How can a small protein cover a surface that mixes charged side chains, aromatic rings and exposed backbone? Nonpolar groups gain from being buried, while polar groups give up water and need partners in return. A largely helical site on a four helix bundle protein from the Bacteroidota/Chlorobiota group poses this problem for a 63-residue minibinder.

Target sequence: MNSFEDLEVWKHCRLYRIAIRETLKTFPREEKYLLIDQLARCSRSVTANIAEGHGRFHYADNLKFCRNARGSLNETLDHLICANDENIITTEKLNELRTSYENCFRLLNGYIAYLKTRLDQSKG

Starting binder sequence: MTKIGDLITMIIEEGKEYYNTKIVVELVAKKHGISLKDASDYVAESFFKLFFGEITLEEFMNI

Computed backbone of the complex, before any changes:
Amino acid sequence: MNSFEDLEVWKHCRLYRIAIRETLKTFPREEKYLLIDQLARCSRSVTANIAEGHGRFHYADNLKFCRNARGSLNETLDHLICANDENIITTEKLNELRTSYENCFRLLNGYIAYLKTRLDQSKG
Amino acid sequence: MTKIGDLITMIIEEGKEYYNTKIVVELVAKKHGISLKDASDYVAESFFKLFFGEITLEEFMNI
Repeated sequence: MNSFEDLEVWKHCRLYRIAIRETLKTFPREEKYLLIDQLARCSRSVTANIAEGHGRFHYADNLKFCRNARGSLNETLDHLICANDENIITTEKLNELRTSYENCFRLLNGYIAYLKTRLDQSKG
Repeated sequence: MTKIGDLITMIIEEGKEYYNTKIVVELVAKKHGISLKDASDYVAESFFKLFFGEITLEEFMNI
């Protein structure tokens, strides 16, 4: 099967998104339209961009979406650090999620490098 | 060599693919005495294997 669901990067980013969602359940109500909304949006954007890029015929289009996904992935970590700075999550929870982020980041960089290599090959 | 490994590490750990993937291809071609086309296929397949979990980053760095 050639579904985006077969991509290791998508699978791991999905697990990270789920872990963030579970963590958000513990956030104070006043963060509903602030950090909760921001984290929900950017963590969903990661997997959505990977999935949309996978459906594109051209490597250049796929690469563009995956680079957007990488930007959204970095935003998730920034918001989690912010949550820790404001004592909304513990440092232990932040480090747990940071480990998941790091795995996603490495996998995404590998996938992006693959797409870049294929794109460069098609131009030469 | 450690130069190829250093570039792969920059790509994977820091997201520095923009210029470095091309350099990796060129160095792989030189190291193994193969065409740029064959090196490109080799490098692309290695990145693919990495993100499918068929090889580790450490294994990839020894290509």

Each trial mutates the parent sequence, meaning the best design so far, and is compared with it. Every structure, and every gain, loss or lack of change, is estimated by computation rather than measured.

What happens when the binder receives E17K in a loop, with F51L and F52H in helix 3? Computed binding goes down sharply, and the variant cannot be placed reliably. In the parent sequence, Glu17 forms salt bridges with target Arg67 and Arg70, Phe51 rests against target Tyr111 and Tyr114, and Phe52 meets target Glu8. Lysine would plausibly repel the arginines, though any of the mutations could contribute.

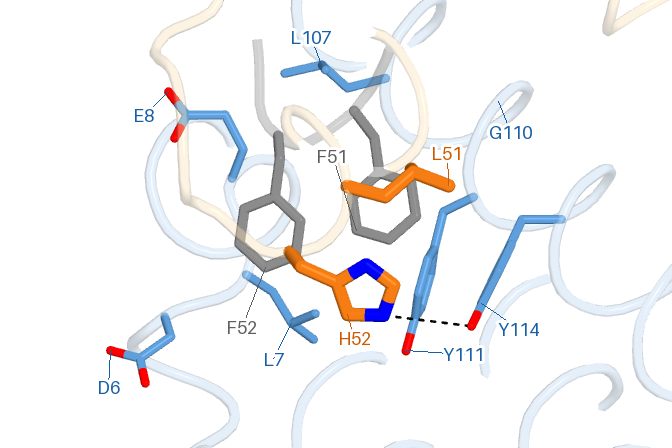
F51L and F52H near target Glu8, Tyr111 and Tyr114, with old side chains gray, new ones orange and target residues blue. Here and below, any dashes link polar atoms that lie close in one sampled model; the text follows the consensus of the predictions, so the two can differ.

How does E17I fare alongside V25T in helix 2 and F52N? The modelled interface deteriorates severely, leaving no dependable structure. Isoleucine cannot replace the salt bridges of Glu17, whereas Val25 only grazes target Thr117. The lost charge is a reasonable suspect, but it is not tested alone.

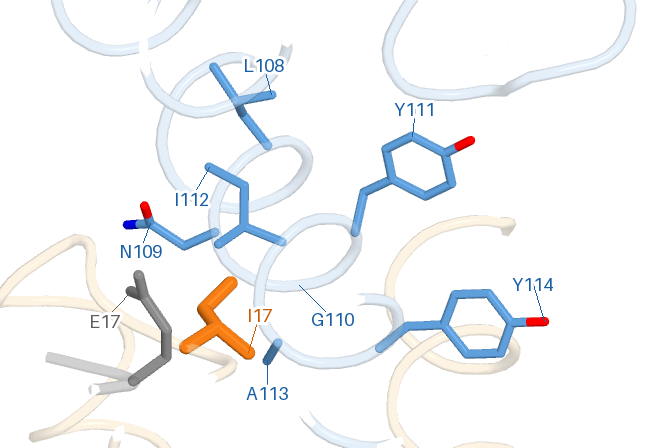
E17I, overlaid on the parent pose, near target Ile112 and Ala113.

Does shortening an acid in helix 1, through E14D, matter? It is predicted to impair binding. Both glutamate and aspartate lightly brush target Phe105 and Asn109, and binder Ser40 even gains a hydrogen bond to target Gln121. These contacts do not explain the decline.

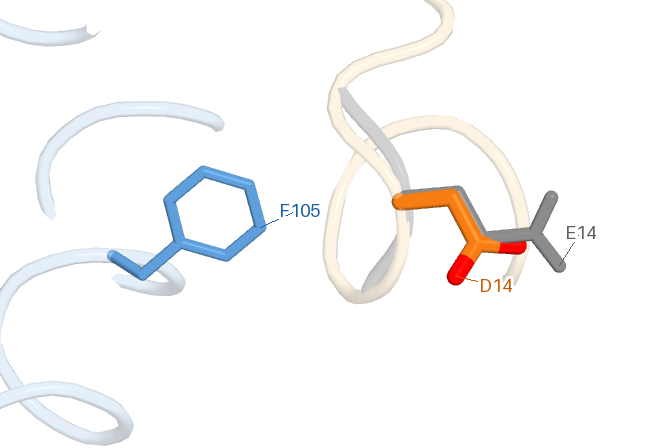
E14D beside target Phe105.

What does the extra hydroxyl of F51Y do? Computed binding stays about level, and the parent sequence is retained. Tyrosine keeps the contact with target Tyr111, trades Tyr114 for Leu7, Glu8 and Val9, and hydrogen-bonds to the backbone of Glu8 and Val9. The new bonds may only repay the cost of removing water from these polar groups.

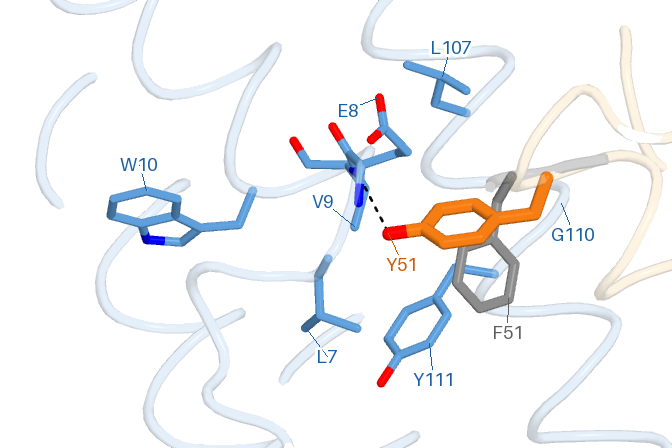
F51Y among target Leu7, Glu8, Val9 and Tyr111.

What if F47V places a small branched side chain in helix 3? Computed binding falls steeply, with no trustworthy arrangement of the complex. The ring of Phe47 lies against target Ala113 and Tyr114. Valine is also hydrophobic, but probably lacks the reach and breadth to cover that patch.

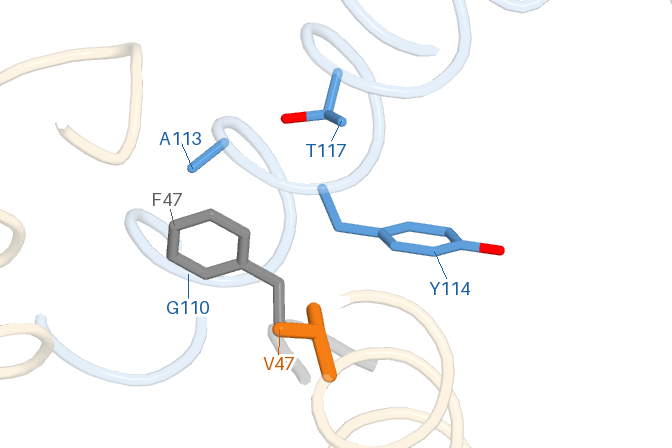
F47V facing target Ala113 and Tyr114.

How does F47L perform with T21D in helix 2 and F52R? The combination is predicted to impair binding greatly, and its contacts are uncertain. Thr21 normally sits against target Ala113 and Lys116, so the trial alters both binder residues 21 and 47 around the same alanine. Burying a charge there could be costly, as could losing the ring.

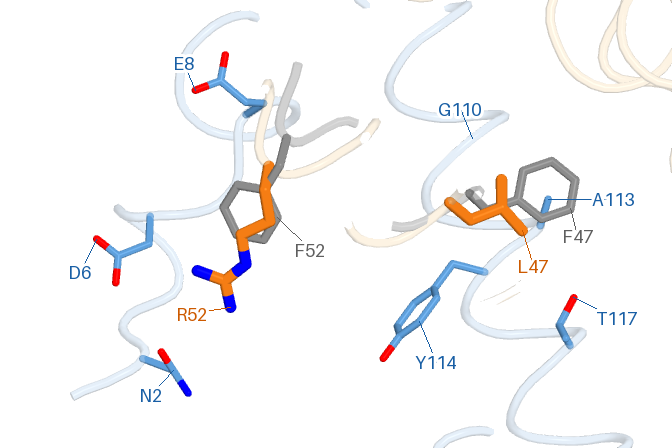
F47L and F52R with target Glu8, Ala113 and Tyr114.

And T21N on its own? The modelled interface deteriorates badly, and no convincing placement emerges. Threonine branches close to the backbone and can offer a methyl group to target Ala113 and Lys116. Asparagine presents a polar amide, which may suit this close contact poorly.

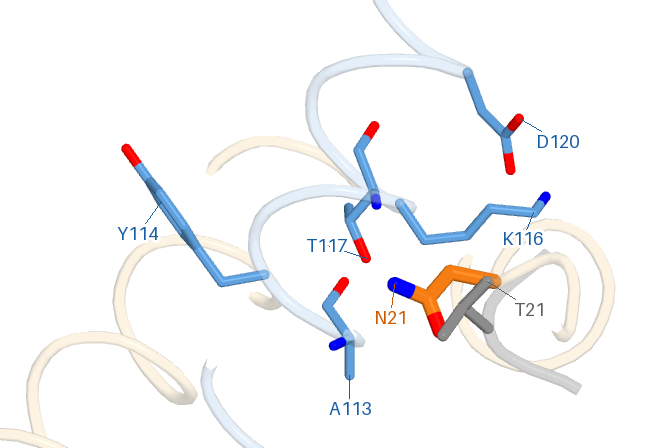
T21N, overlaid on the parent pose, near target Ala113, Lys116 and Thr117.

What comes of combining S40T, F47M and L50F along helix 3? Computed binding drops a long way, leaving the new contacts unknown. In the parent sequence, Ser40 touches target Gln121 and Leu50 has no lasting partner on the target. Flexible methionine may be a poor substitute for the flat Phe47 ring, although its effect cannot be separated from the others.

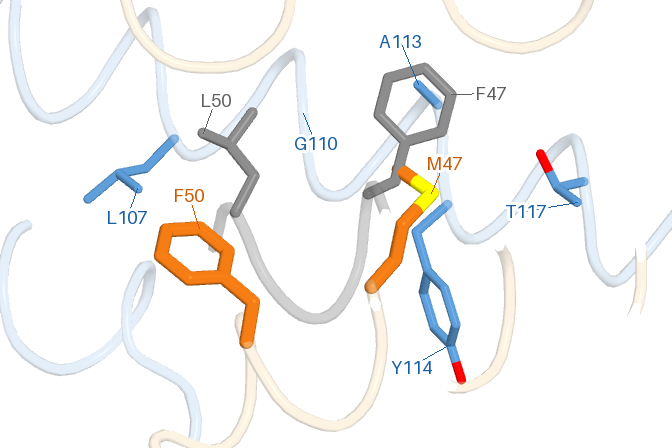
F47M and L50F near target Leu107, Ala113 and Tyr114.

Where do S40L, A44D and F47V lead? They are predicted to impair binding severely, with no credible complex. F47V is damaging alone, so little can be concluded about its companions. Still, binder Ala44 nestles among target Tyr114, Thr117 and Arg118, where aspartate might be crowded despite the nearby positive charge.

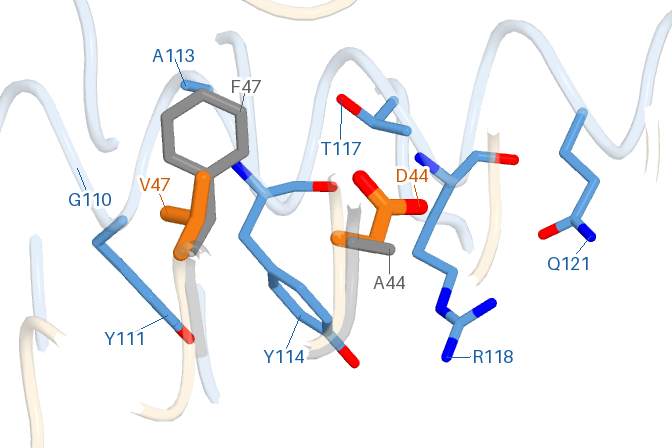
A44D and F47V, overlaid on the parent pose, beside target Tyr114, Thr117 and Arg118.

What about D41Y and F51G in helix 3, with G53Q in the following loop? Computed binding goes far down, and the binder's position is unresolved. Tyrosine removes the charge of Asp41, which forms a salt bridge with target Arg118 and a hydrogen bond with Gln121. Glycine leaves no side chain to meet target Tyr111 and may loosen the helix. The blame could be shared.

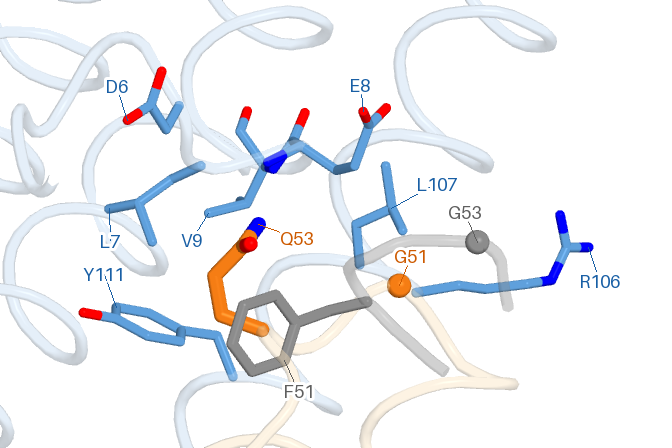
F51G and G53Q, overlaid on the parent pose, near target Glu8, Leu107 and Tyr111.

How does helix 1 respond to I12V, E13D and E14T? The modelled interface deteriorates greatly and yields no reliable contacts. Binder Ile12 and Glu13 originally lean on target Arg106, with Glu13 forming a salt bridge to it, while the Ile12 backbone hydrogen-bonds to target Asn109. Shorter side chains may fail to reach the arginine even when their chemistry is similar.

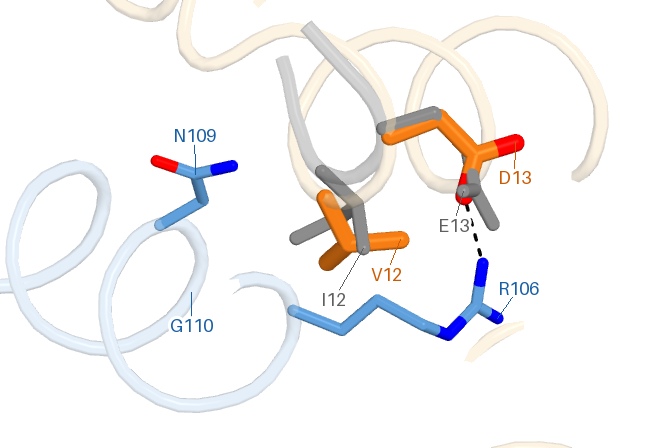
I12V and E13D beside target Arg106 and Asn109.

What follows when F51N exchanges a ring for a small amide? Computed binding goes up, and this variant becomes the parent sequence. Asn51 keeps contact with target Tyr111, leaves Tyr114, meets Val9 and hydrogen-bonds to the backbone of Leu107. A compact polar group seems to suit this spot. Backbone bonding alone is unlikely to be the explanation, since tyrosine also offers it without a gain.

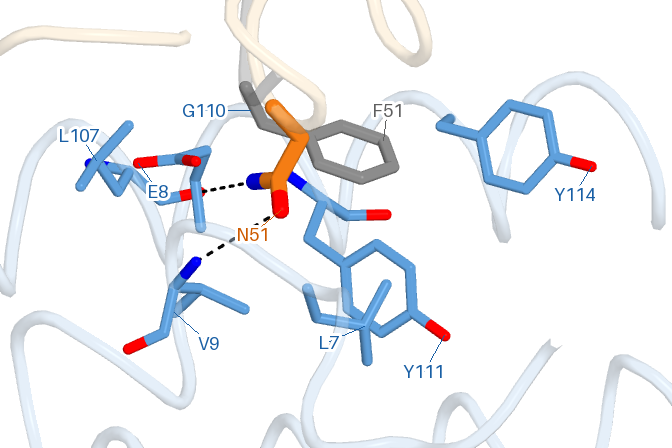
F51N among target Val9, Leu107 and Tyr111.

Does E45D, in helix 3, make a difference to this new parent sequence? Predicted binding is essentially unchanged, and the mutation is not kept. Glu45 has no persistent target contact, whereas Asp45 forms a salt bridge with target Arg118. That arginine already pairs with binder Asp41, so another partner may add little.

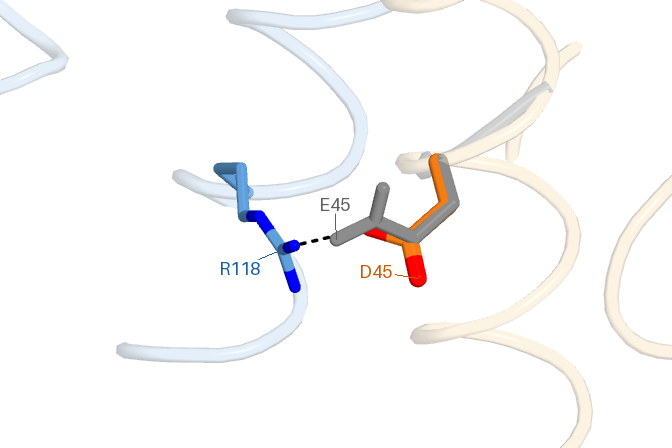
E45D beside target Arg118.

What is the effect of D41E, A44S and F52L together? A large loss in computed binding follows, with no well-defined complex. Phe52 now only skims target Asp6 and Glu8, so suspicion falls more on the other positions. A longer acid could misalign with target Arg118, and serine could put a hydroxyl into the snug space around Ala44, but neither idea is tested separately.

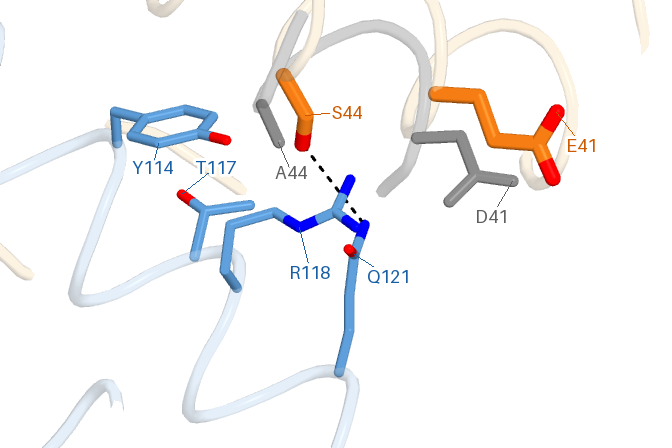
A44S and D41E with target Tyr114, Thr117, Arg118 and Gln121.

How do I11V and I12M in helix 1 work with E17D? They are predicted to impair binding heavily. Val11 keeps faint contacts with target Asn109 and Ala113, and Met12 retains the Ile12 contacts while adding target Gly110. Asp17 still reaches target Arg67 and Ala113 but loses Arg70, Ile112 and Lys116.

Elsewhere, binder Tyr18 loses its backbone hydrogen bond to target Lys116, Thr21 leaves target Ala113, and Asp41 loses its salt bridge, although Ser40 gains hydrogen bonding to target Gln121. The pattern suggests that length matters at position 17, without singling out E17D as the cause.

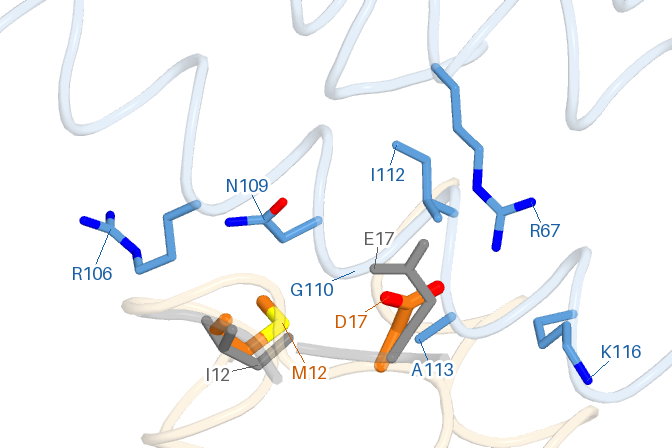
E17D and I12M near target Arg67, Arg106, Gly110 and Ala113.

What does a bulky aromatic do in helix 1, as in E13W? Computed binding plunges, and the binder has no settled placement. Tryptophan can stack against arginine in other settings, but here it removes the salt bridge to target Arg106. Lost charge, added bulk or both may be responsible.

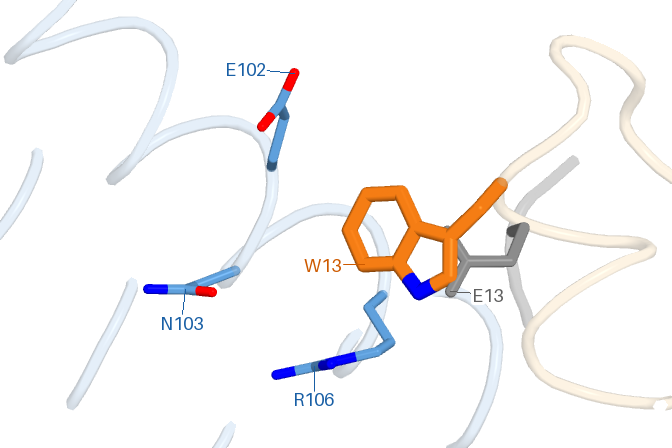
E13W near target Glu102, Asn103 and Arg106.

What happens when Y18D in the loop joins N51S and F52Q? The modelled interface improves greatly, and all three mutations enter the parent sequence. Asp18 forms a salt bridge with target Arg67 in place of the backbone hydrogen bond from Tyr18 to target Lys116. Ser51 gives up target Val9 and Leu107 and fits against Gly110 and Tyr111.

Gln52 turns a glancing contact into hydrogen bonds with the backbone of target Asp6 and Glu8, while binder Phe48 gains contact with target Tyr111. Better charge pairing and a closer polar fit probably help, though no single mutation can be credited.

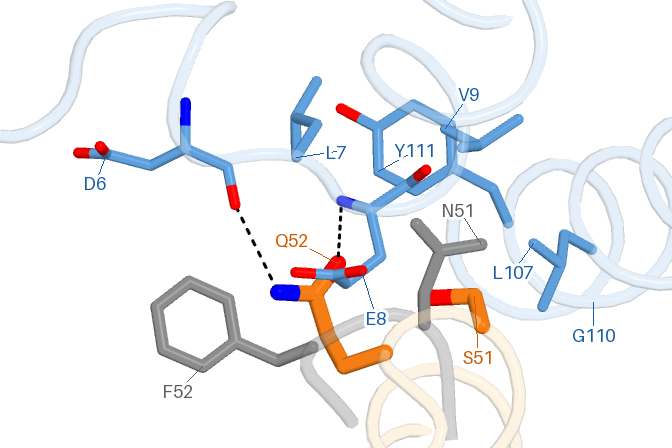
N51S and F52Q with target Asp6, Glu8, Gly110 and Tyr111.

How does this parent sequence take T21V, which swaps a hydroxyl for a methyl? Computed binding holds roughly steady, so threonine stays. Thr21 here touches only target Ala113, while valine also reaches Lys116 and Thr117. Since valine is tolerated and asparagine, in an earlier parent sequence, is not, a compact branched shape may matter more than the hydroxyl.

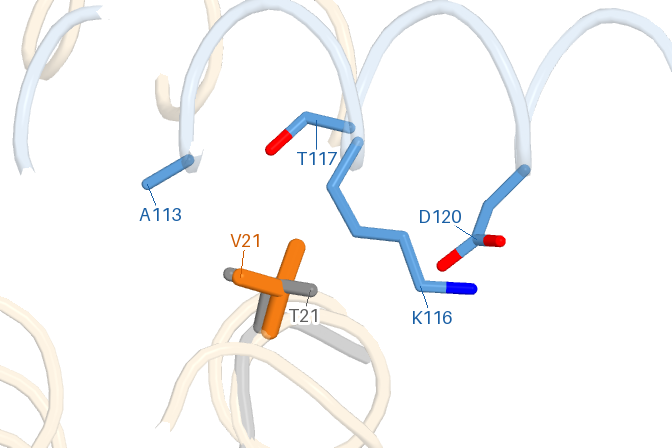
T21V beside target Ala113, Lys116 and Thr117.

The best design overall differs from the start by Y18D, F51S and F52Q. Its computed binding is far better, and its interface is predicted with confidence.

Final binder sequence: MTKIGDLITMIIEEGKEDYNTKIVVELVAKKHGISLKDASDYVAESFFKLSQGEITLEEFMNI

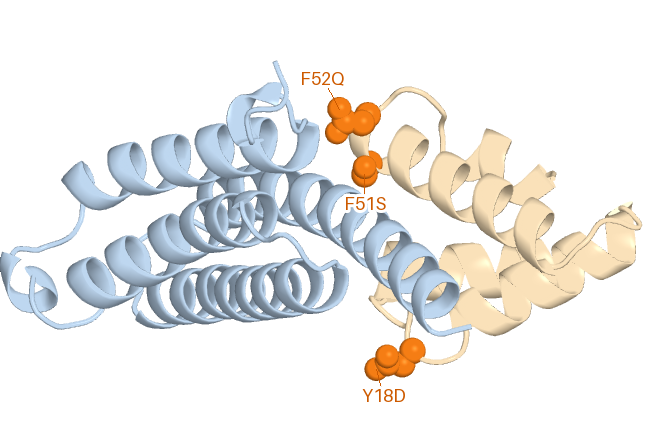
The final complex, with the target pale blue, the binder pale orange and the side chains from Y18D, F51S and F52Q as orange spheres.

Against this target, the predictions favor acids facing the arginines: binder Glu17 with target Arg67 and Arg70, Asp18 with Arg67, and Asp41 with Arg118. In helix 1, they support keeping Ile12 against target Arg106 and Asn109, along with Glu13 and Glu14, although neither acid is among the main final contacts.

At the centre, they favor aromatic binder Phe47 and Phe48 over the patch formed by target Tyr111, Ala113 and Tyr114, flanked by small Ala44 and by threonine or valine at position 21. The case for Phe48 rests on contacts alone, and Ala44 is changed only in combinations. At the end of helix 3, the preferred designs carry a small polar residue at position 51, and the best adds Gln52 to meet the target's backbone.

The predictions argue against shrinking Phe47 to valine or placing asparagine at 21, tryptophan at 13 or aspartate at 14. Less directly, they warn against changing the charge or length of Glu17 and Asp41. Extra contacts alone do not ensure better computed binding, so each side chain is best judged by how its size, shape and polarity fit the surface it faces.